The site on this cyanobacterial TNase-like domain-containing protein mixes greasy side chains with acidic and polar ones, spread across helices, strands and loops. A binder has to cover the nonpolar surface while accommodating groups that are costly to take out of water. Here that falls to a 64-residue minibinder with two helices. Every structure and every change in binding below is predicted, not measured.

Target sequence: MQMKGSLLGAIVFMLLVAAQPWNQNKLNQFTEGFVSNVGAANSESWQFVSGSMADGDTFRVQQSGTEMPIRLCGIDAPEKAQPLGLRAQNYLQSLINEGDGSVAVVPVERDRYGRMVAEVFVLGNEEKFLQTELLQAGLAYVYPQYVDSCPNSEPMKLAEAIAQEEGLGVWSGEYQRPWEFRQSKRGH

Starting binder: MTREEREEGKELLFEHLAEQRRRYRRVMNNPDSTPEERAQARAVFRAEKRAIVSLFYKLAAMAQ

Folding the sequences together gives this model.
Amino acid sequence: MQMKGSLLGAIVFMLLVAAQPWNQNKLNQFTEGFVSNVGAANSESWQFVSGSMADGDTFRVQQSGTEMPIRLCGIDAPEKAQPLGLRAQNYLQSLINEGDGSVAVVPVERDRYGRMVAEVFVLGNEEKFLQTELLQAGLAYVYPQYVDSCPNSEPMKLAEAIAQEEGLGVWSGEYQRPWEFRQSKRGH
Amino acid sequence: MTREEREEGKELLFEHLAEQRRRYRRVMNNPDSTPEERAQARAVFRAEKRAIVSLFYKLAAMAQ
Repeated sequence: MQMKGSLLGAIVFMLLVAAQPWNQNKLNQFTEGFVSNVGAANSESWQFVSGSMADGDTFRVQQSGTEMPIRLCGIDAPEKAQPLGLRAQNYLQSLINEGDGSVAVVPVERDRYGRMVAEVFVLGNEEKFLQTELLQAGLAYVYPQYVDSCPNSEPMKLAEAIAQEEGLGVWSGEYQRPWEFRQSKRGH
Repeated sequence: MTREEREEGKELLFEHLAEQRRRYRRVMNNPDSTPEERAQARAVFRAEKRAIVSLFYKLAAMAQ
């Protein structure tokens, strides 16, 4: 009844048992060791600044009077002027609302504009990773130029593949990538 | 958790996804499947894919 051994021991046991249909119970035992909010384990708690959402991947947060601009690591949401841009923005807002505006920020780096490039989680009734929620809804793209600098690049790519397979959002039609849209607006 | 253990856990998650895809395909490729059974299989497979995404980033977080 009580599971013996560390998470290490559970993983080794599952690998020794070979991939069979009954391995579902072993996979369940492996995952039972995961603590709620494990994805946000190294996060800092911040409060979303009401009205600060610039688009589906950029907003501001505050803590004790300090404001910080956030750029979601590894993804690129449609610009406000693009199709689905407002939907991406509204969906991101709804995710943040699930935590009553509280967000868990995992910093990655600052960019040349002074924004904190970060992975961001919302800790409502369940933990949600904003990047993968947007991607699997088809309301953002993996940003190929930058995604590999993000700790969770692999689940982001899988989340995008899910939206592609299901034909959701930006995958429901022929849409221009946001980075290409921005480049065309520069007018070369 | 070591890097090797994390990679092995990722292999298990991919094997689980492959099994869930096989279950889904069995329903979709069976000419006797009803529209209700097909809809159920899609919903289950969608839920499993999303759960696996969650497990991937939880596993990555444990690498520290």

Each mutant is compared with the template, the best design so far.

## Mutant 1: Lys49Tyr

Lys49Tyr, in helix 2, likely makes the binder much looser than the template. Lys49 packs against target Ile162 and forms salt bridges with Glu165 and Glu166. With tyrosine, no reliable pose emerges. A bulky, neutral ring is presumably a poor substitute for a flexible cation beside these carboxylates. The template stands.

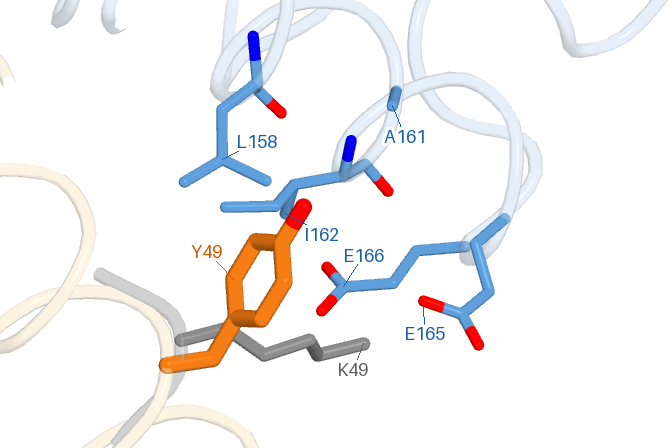
Lys49Tyr laid onto the template's pose near target Ile162, Glu165 and Glu166, with the old side chain gray, the new one orange and target residues blue. Dashes in these pictures mark polar contacts in a single prediction; a bond that most other predictions lack is treated as absent in the text.

## Mutant 2: Glu15Gln

The Glu15Gln mutant looks like a wash in the prediction. Glu15, in helix 1, has no lasting target contact, and glutamine only grazes target Trp22 in a shifted pose. Neutralizing a charge with no partner seems to matter little, and Glu15 stays.

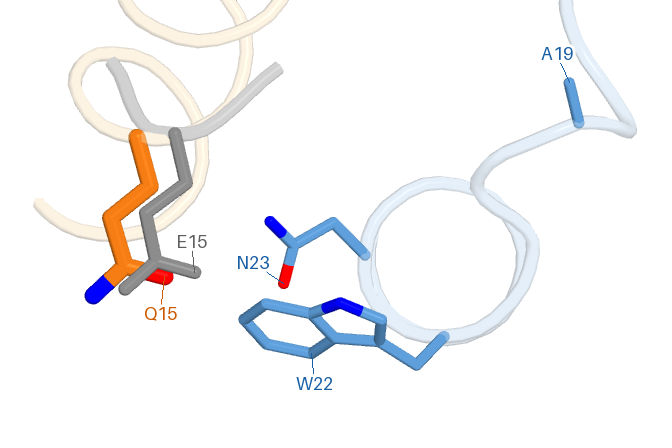
Glu15Gln with target Ala19, Trp22 and Asn23.

## Mutant 3: Leu55Glu

Introducing Leu55Glu into helix 2 should make predicted binding far weaker. Leu55 rests against target Thr31 and Phe34, whereas the mutant has no dependable pose. The likely cost is a carboxylate placed where it would shed water without finding a countercharge. Leucine is retained.

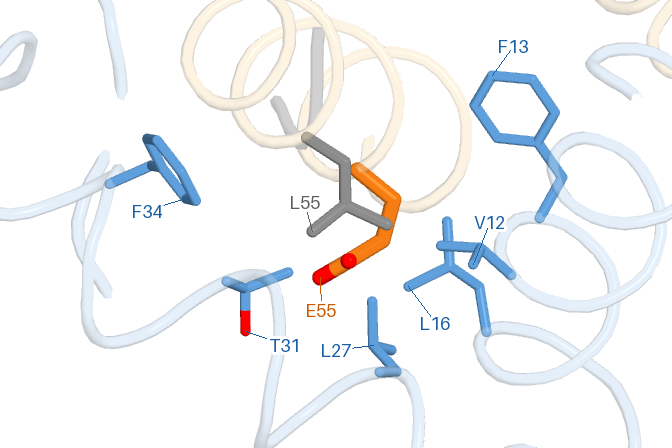
Leu55Glu with target Leu27, Thr31 and Phe34.

## Mutant 4: Arg21Tyr

Set against the template, Arg21Tyr is predicted to underperform by a wide margin. From helix 1, Arg21 forms a salt bridge with target Glu165. Tyrosine lies against Ile162 instead, and the binder adopts a different pose. Nonpolar contact apparently cannot make up for the ion pair, which may help orient the binder. Arg21 stays.

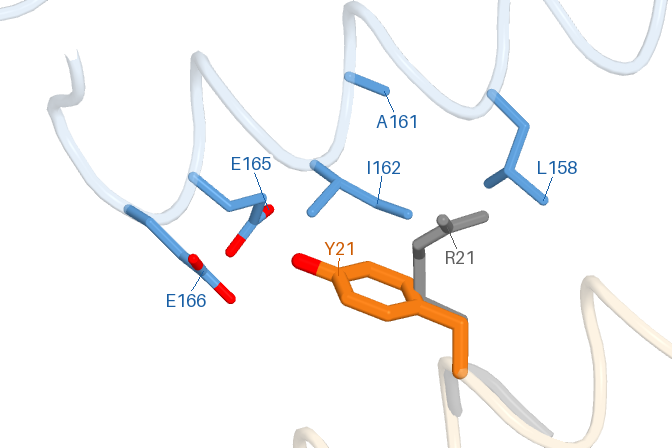
Arg21Tyr with target Ile162, Glu165 and Glu166, the old binder laid onto the new pose.

## Mutant 5: Arg23Met

My prediction is that Arg23Met leaves binding about unchanged. Arg23, in helix 1, makes no consistent target contact, while methionine reaches target Ala19. The pose shifts, and binder Tyr57 gains a hydrogen bond to the backbone of target Glu127. These additions bring no clear benefit, so the replacement is dropped.

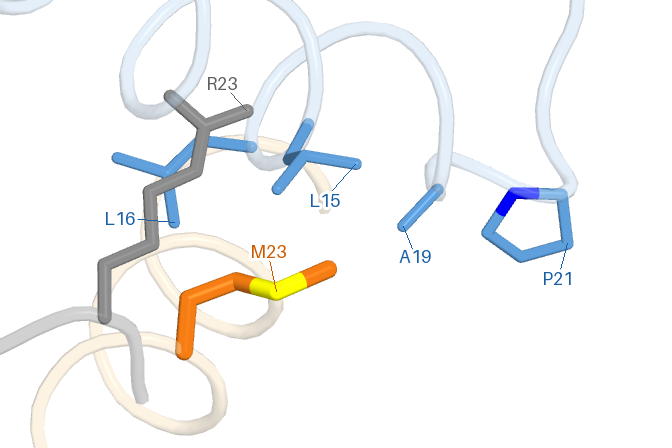
Arg23Met with target Leu15, Leu16, Ala19 and Pro21.

## Mutant 6: Leu17Met

Leu17Met likely leaves the binder neither tighter nor looser. Leu17, in helix 1, just brushes target Leu158, and methionine settles against it as the pose moves. Exchanging similarly sized hydrophobic side chains may simply change too little. The template keeps leucine.

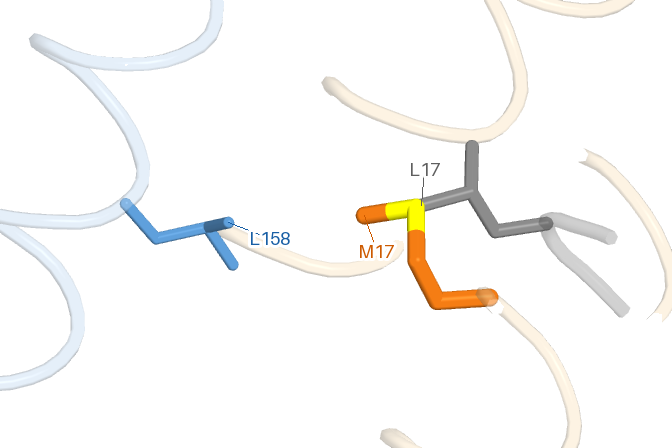
Leu17Met beside target Leu158.

## Mutant 7: His16Tyr

As modelled, the His16Tyr mutant looks about level with the template. His16, in helix 1, has no steady partner on the target; tyrosine lies against target Leu15, Ala18 and Ala19. Packing against this stretch seems to be worth little, and histidine stays.

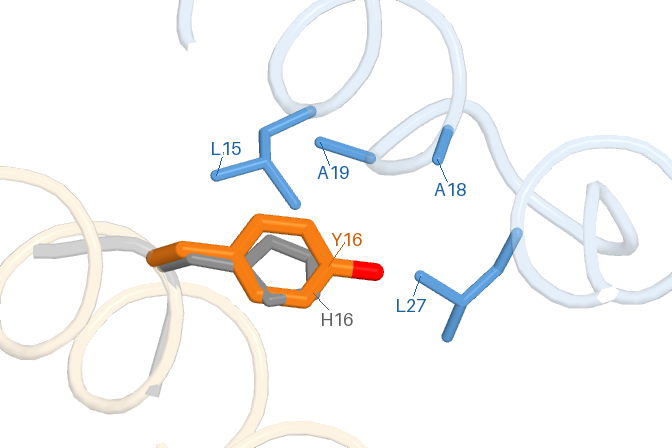
His16Tyr with target Leu15, Ala18 and Ala19, the old binder laid onto the new pose.

## Mutant 8: Gln64Leu

Adding Gln64Leu should make no real difference to computed binding. Gln64, at the binder's C-terminal tip, skims target Asn42, and leucine finds no stable contact. In the shifted pose, binder Leu12 picks up target Lys26 and Phe30. The tip appears peripheral, and the template is unchanged.

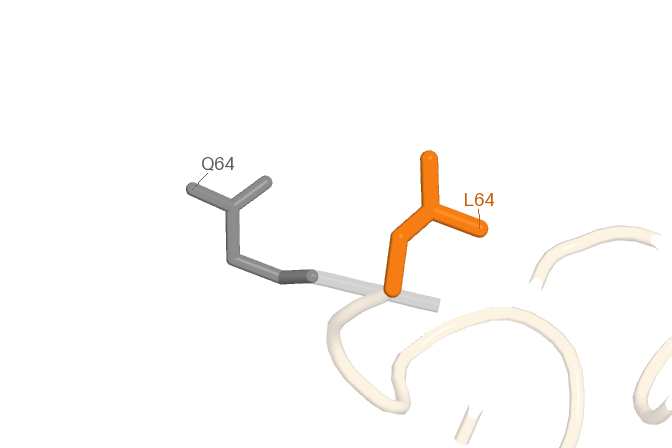
Gln64Leu with the old binder laid onto the new pose and no target residue close enough to draw.

## Mutant 9: Lys49Ala

Lys49Ala is predicted to underperform the template. Alanine still touches target Ile162 but cannot form lysine's salt bridges to Glu165 and Glu166. The pose adjusts, with binder Arg25 pairing with Glu165 and binder Phe45 leaning on Glu166, yet the loss is not recovered. Since a small side chain also suffers, bulk is probably not the whole explanation for Lys49Tyr. Lysine stays.

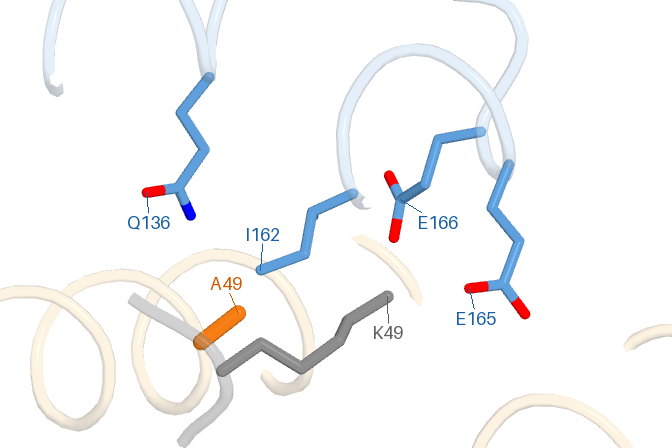
Lys49Ala with target Gln136, Ile162, Glu165 and Glu166.

## Mutant 10: Phe56Tyr

My expectation is that Phe56Tyr strengthens binding. Phe56, in helix 2, sits against target Pro155 and Leu158. Tyrosine keeps that packing, extends it to Glu154 and hydrogen-bonds to that glutamate. The pose shifts, and binder Lys58 leaves target Val38. A ring carrying a hydroxyl plausibly suits this boundary between nonpolar and acidic surface. This mutant becomes the template.

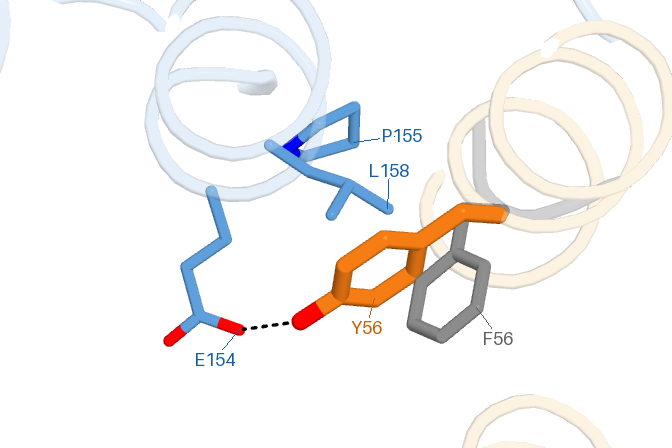
Phe56Tyr with target Glu154, Pro155 and Leu158.

## Mutant 11: Tyr57Phe

Tyr57Phe likely makes a looser binder than the new template. Either ring, from helix 2, packs against target Gly39, Phe121, Phe129 and Pro155, but only tyrosine hydrogen-bonds to the Glu127 backbone. Binder Leu55 gains contact with target Thr31 as the pose moves. With the ring's partners preserved, the missing hydroxyl bond is the probable cause. Tyr57 is kept.

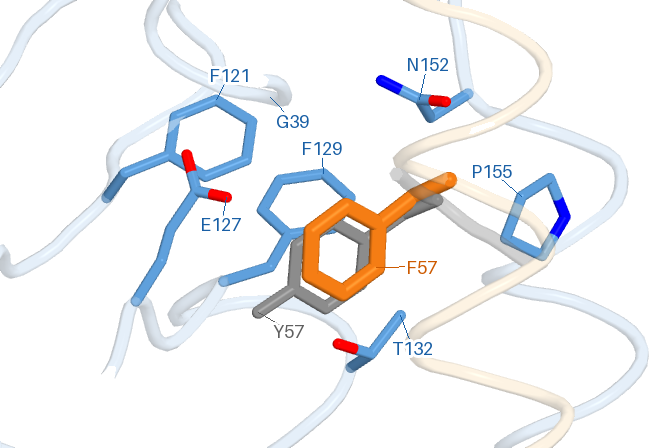
Tyr57Phe with target Gly39, Phe121, Glu127, Phe129 and Pro155.

## Mutant 12: Leu12Glu

The Leu12Glu mutant looks like a step backward in the prediction. In the current template, Leu12 of helix 1 contacts target Met1 and Leu27. Glutamate holds no steady contact, and the pose shifts. Leucine's partners vary between poses, which suggests that general hydrophobic character matters more here than an exact fit. Leu12 stays.

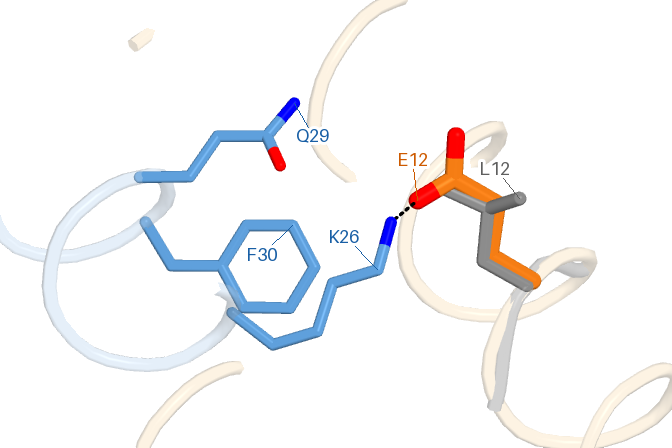
Leu12Glu with target Lys26, Gln29 and Phe30, the old binder laid onto the new pose.

## Mutant 13: Ala61Met

Adding Ala61Met should make modelled binding tighter. Ala61, late in helix 2, touches target Val38 and Gly39. Methionine keeps these and reaches Phe121, probably filling space that a methyl group leaves open. The accompanying shift may also contribute: binder Tyr57 hydrogen-bonds to target Glu127 while leaving Gly39, binder Lys58 bonds to the target's Ser36 backbone, and binder Leu12 meets target Lys26. Met61 joins Tyr56 in the template.

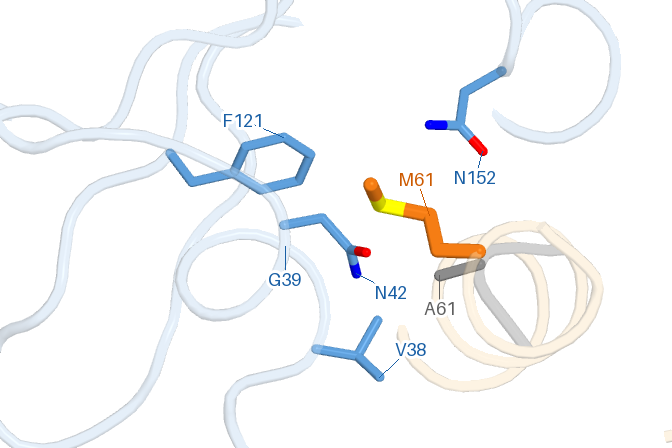
Ala61Met with target Val38, Gly39, Asn42 and Phe121.

## Mutant 14: Lys49Arg

Lys49Arg is predicted to fall short of the template. Arginine preserves the charge and the contact with target Ile162, but loses lysine's salt bridges to Glu165 and Glu166. In the shifted pose, binder Arg25 and Arg21 pair with those glutamates, and binder Leu17 meets Ile162. Meanwhile, binder Arg50 and Met61 lose their packing on target Gln136 and Phe121, respectively. Charge alone seems insufficient; lysine's reach and compact amine may fit better than a broad guanidinium. Lys49 remains.

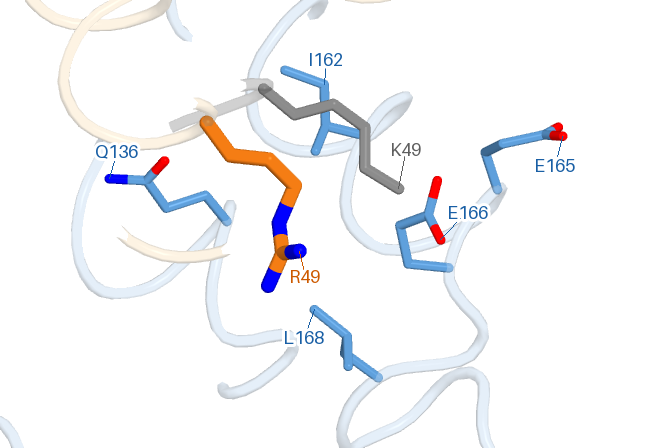
Lys49Arg with target Gln136, Ile162, Glu165 and Glu166.

## Mutant 15: Ala60Asn

I expect that Ala60Asn strengthens binding. Ala60, in helix 2, hardly reaches target Asn152, whereas asparagine hydrogen-bonds to it. The pose shifts, separating binder Leu12 from target Lys26 and binder Lys58 from target Phe34. A short amide matched to this polar loop residue appears to outweigh those losses. Asn60 enters the template.

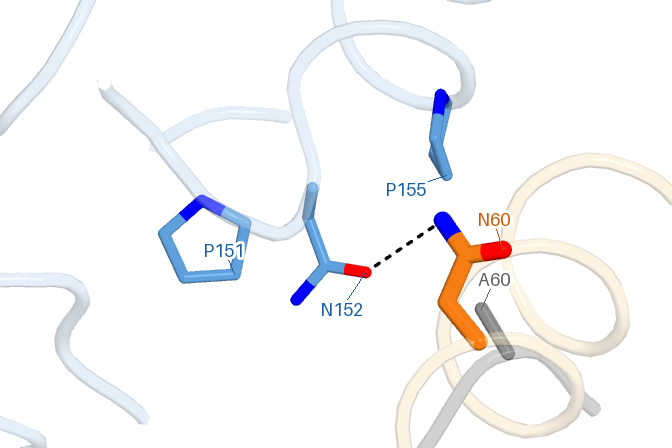
Ala60Asn with target Pro151, Asn152 and Pro155.

## What the target wants

The best design carries Phe56Tyr, Ala60Asn and Ala61Met. It is predicted to bind far better than the starting binder, with a confidently modelled interface.

Final binder: MTREEREEGKELLFEHLAEQRRRYRRVMNNPDSTPEERAQARAVFRAEKRAIVSLYYKLNMMAQ

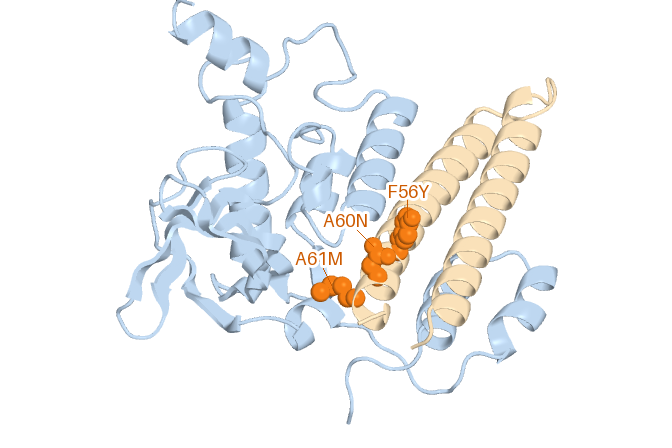
The final complex, with the target pale blue, the binder pale orange and side chains that differ from the start shown as orange spheres.

Helix 2 carries most of the interface. The predictions favor tyrosine at binder position 56, against target Glu154, Pro155 and Leu158, although its hydrogen bond is not seen in the final model. They also favor tyrosine at 57, its ring on target Phe121 and Phe129 and its hydroxyl bonded to Glu127. Position 60 suits a short amide facing target Asn152, and position 61 a long, flexible hydrophobe reaching target Val38 and Phe121. Binder Phe14, Val53 and Met62 add nonpolar packing, though they are never varied.

Opposite target Glu165 and Glu166, the predictions favor cations, specifically lysine at binder position 49 and arginine at 21. Binder Arg46 and Arg50, also untested, pair with Glu166.

The models argue against exchanging Lys49, even for arginine, trading Arg21 for an aromatic ring, or removing the Tyr57 hydroxyl. They also disfavor acids in place of binder Leu12 or Leu55, even though neither leucine is among the final model's main contacts. The replacements tried at binder positions 15, 16, 17, 23 and 64 bring no clear predicted gain, so a new contact alone is not enough.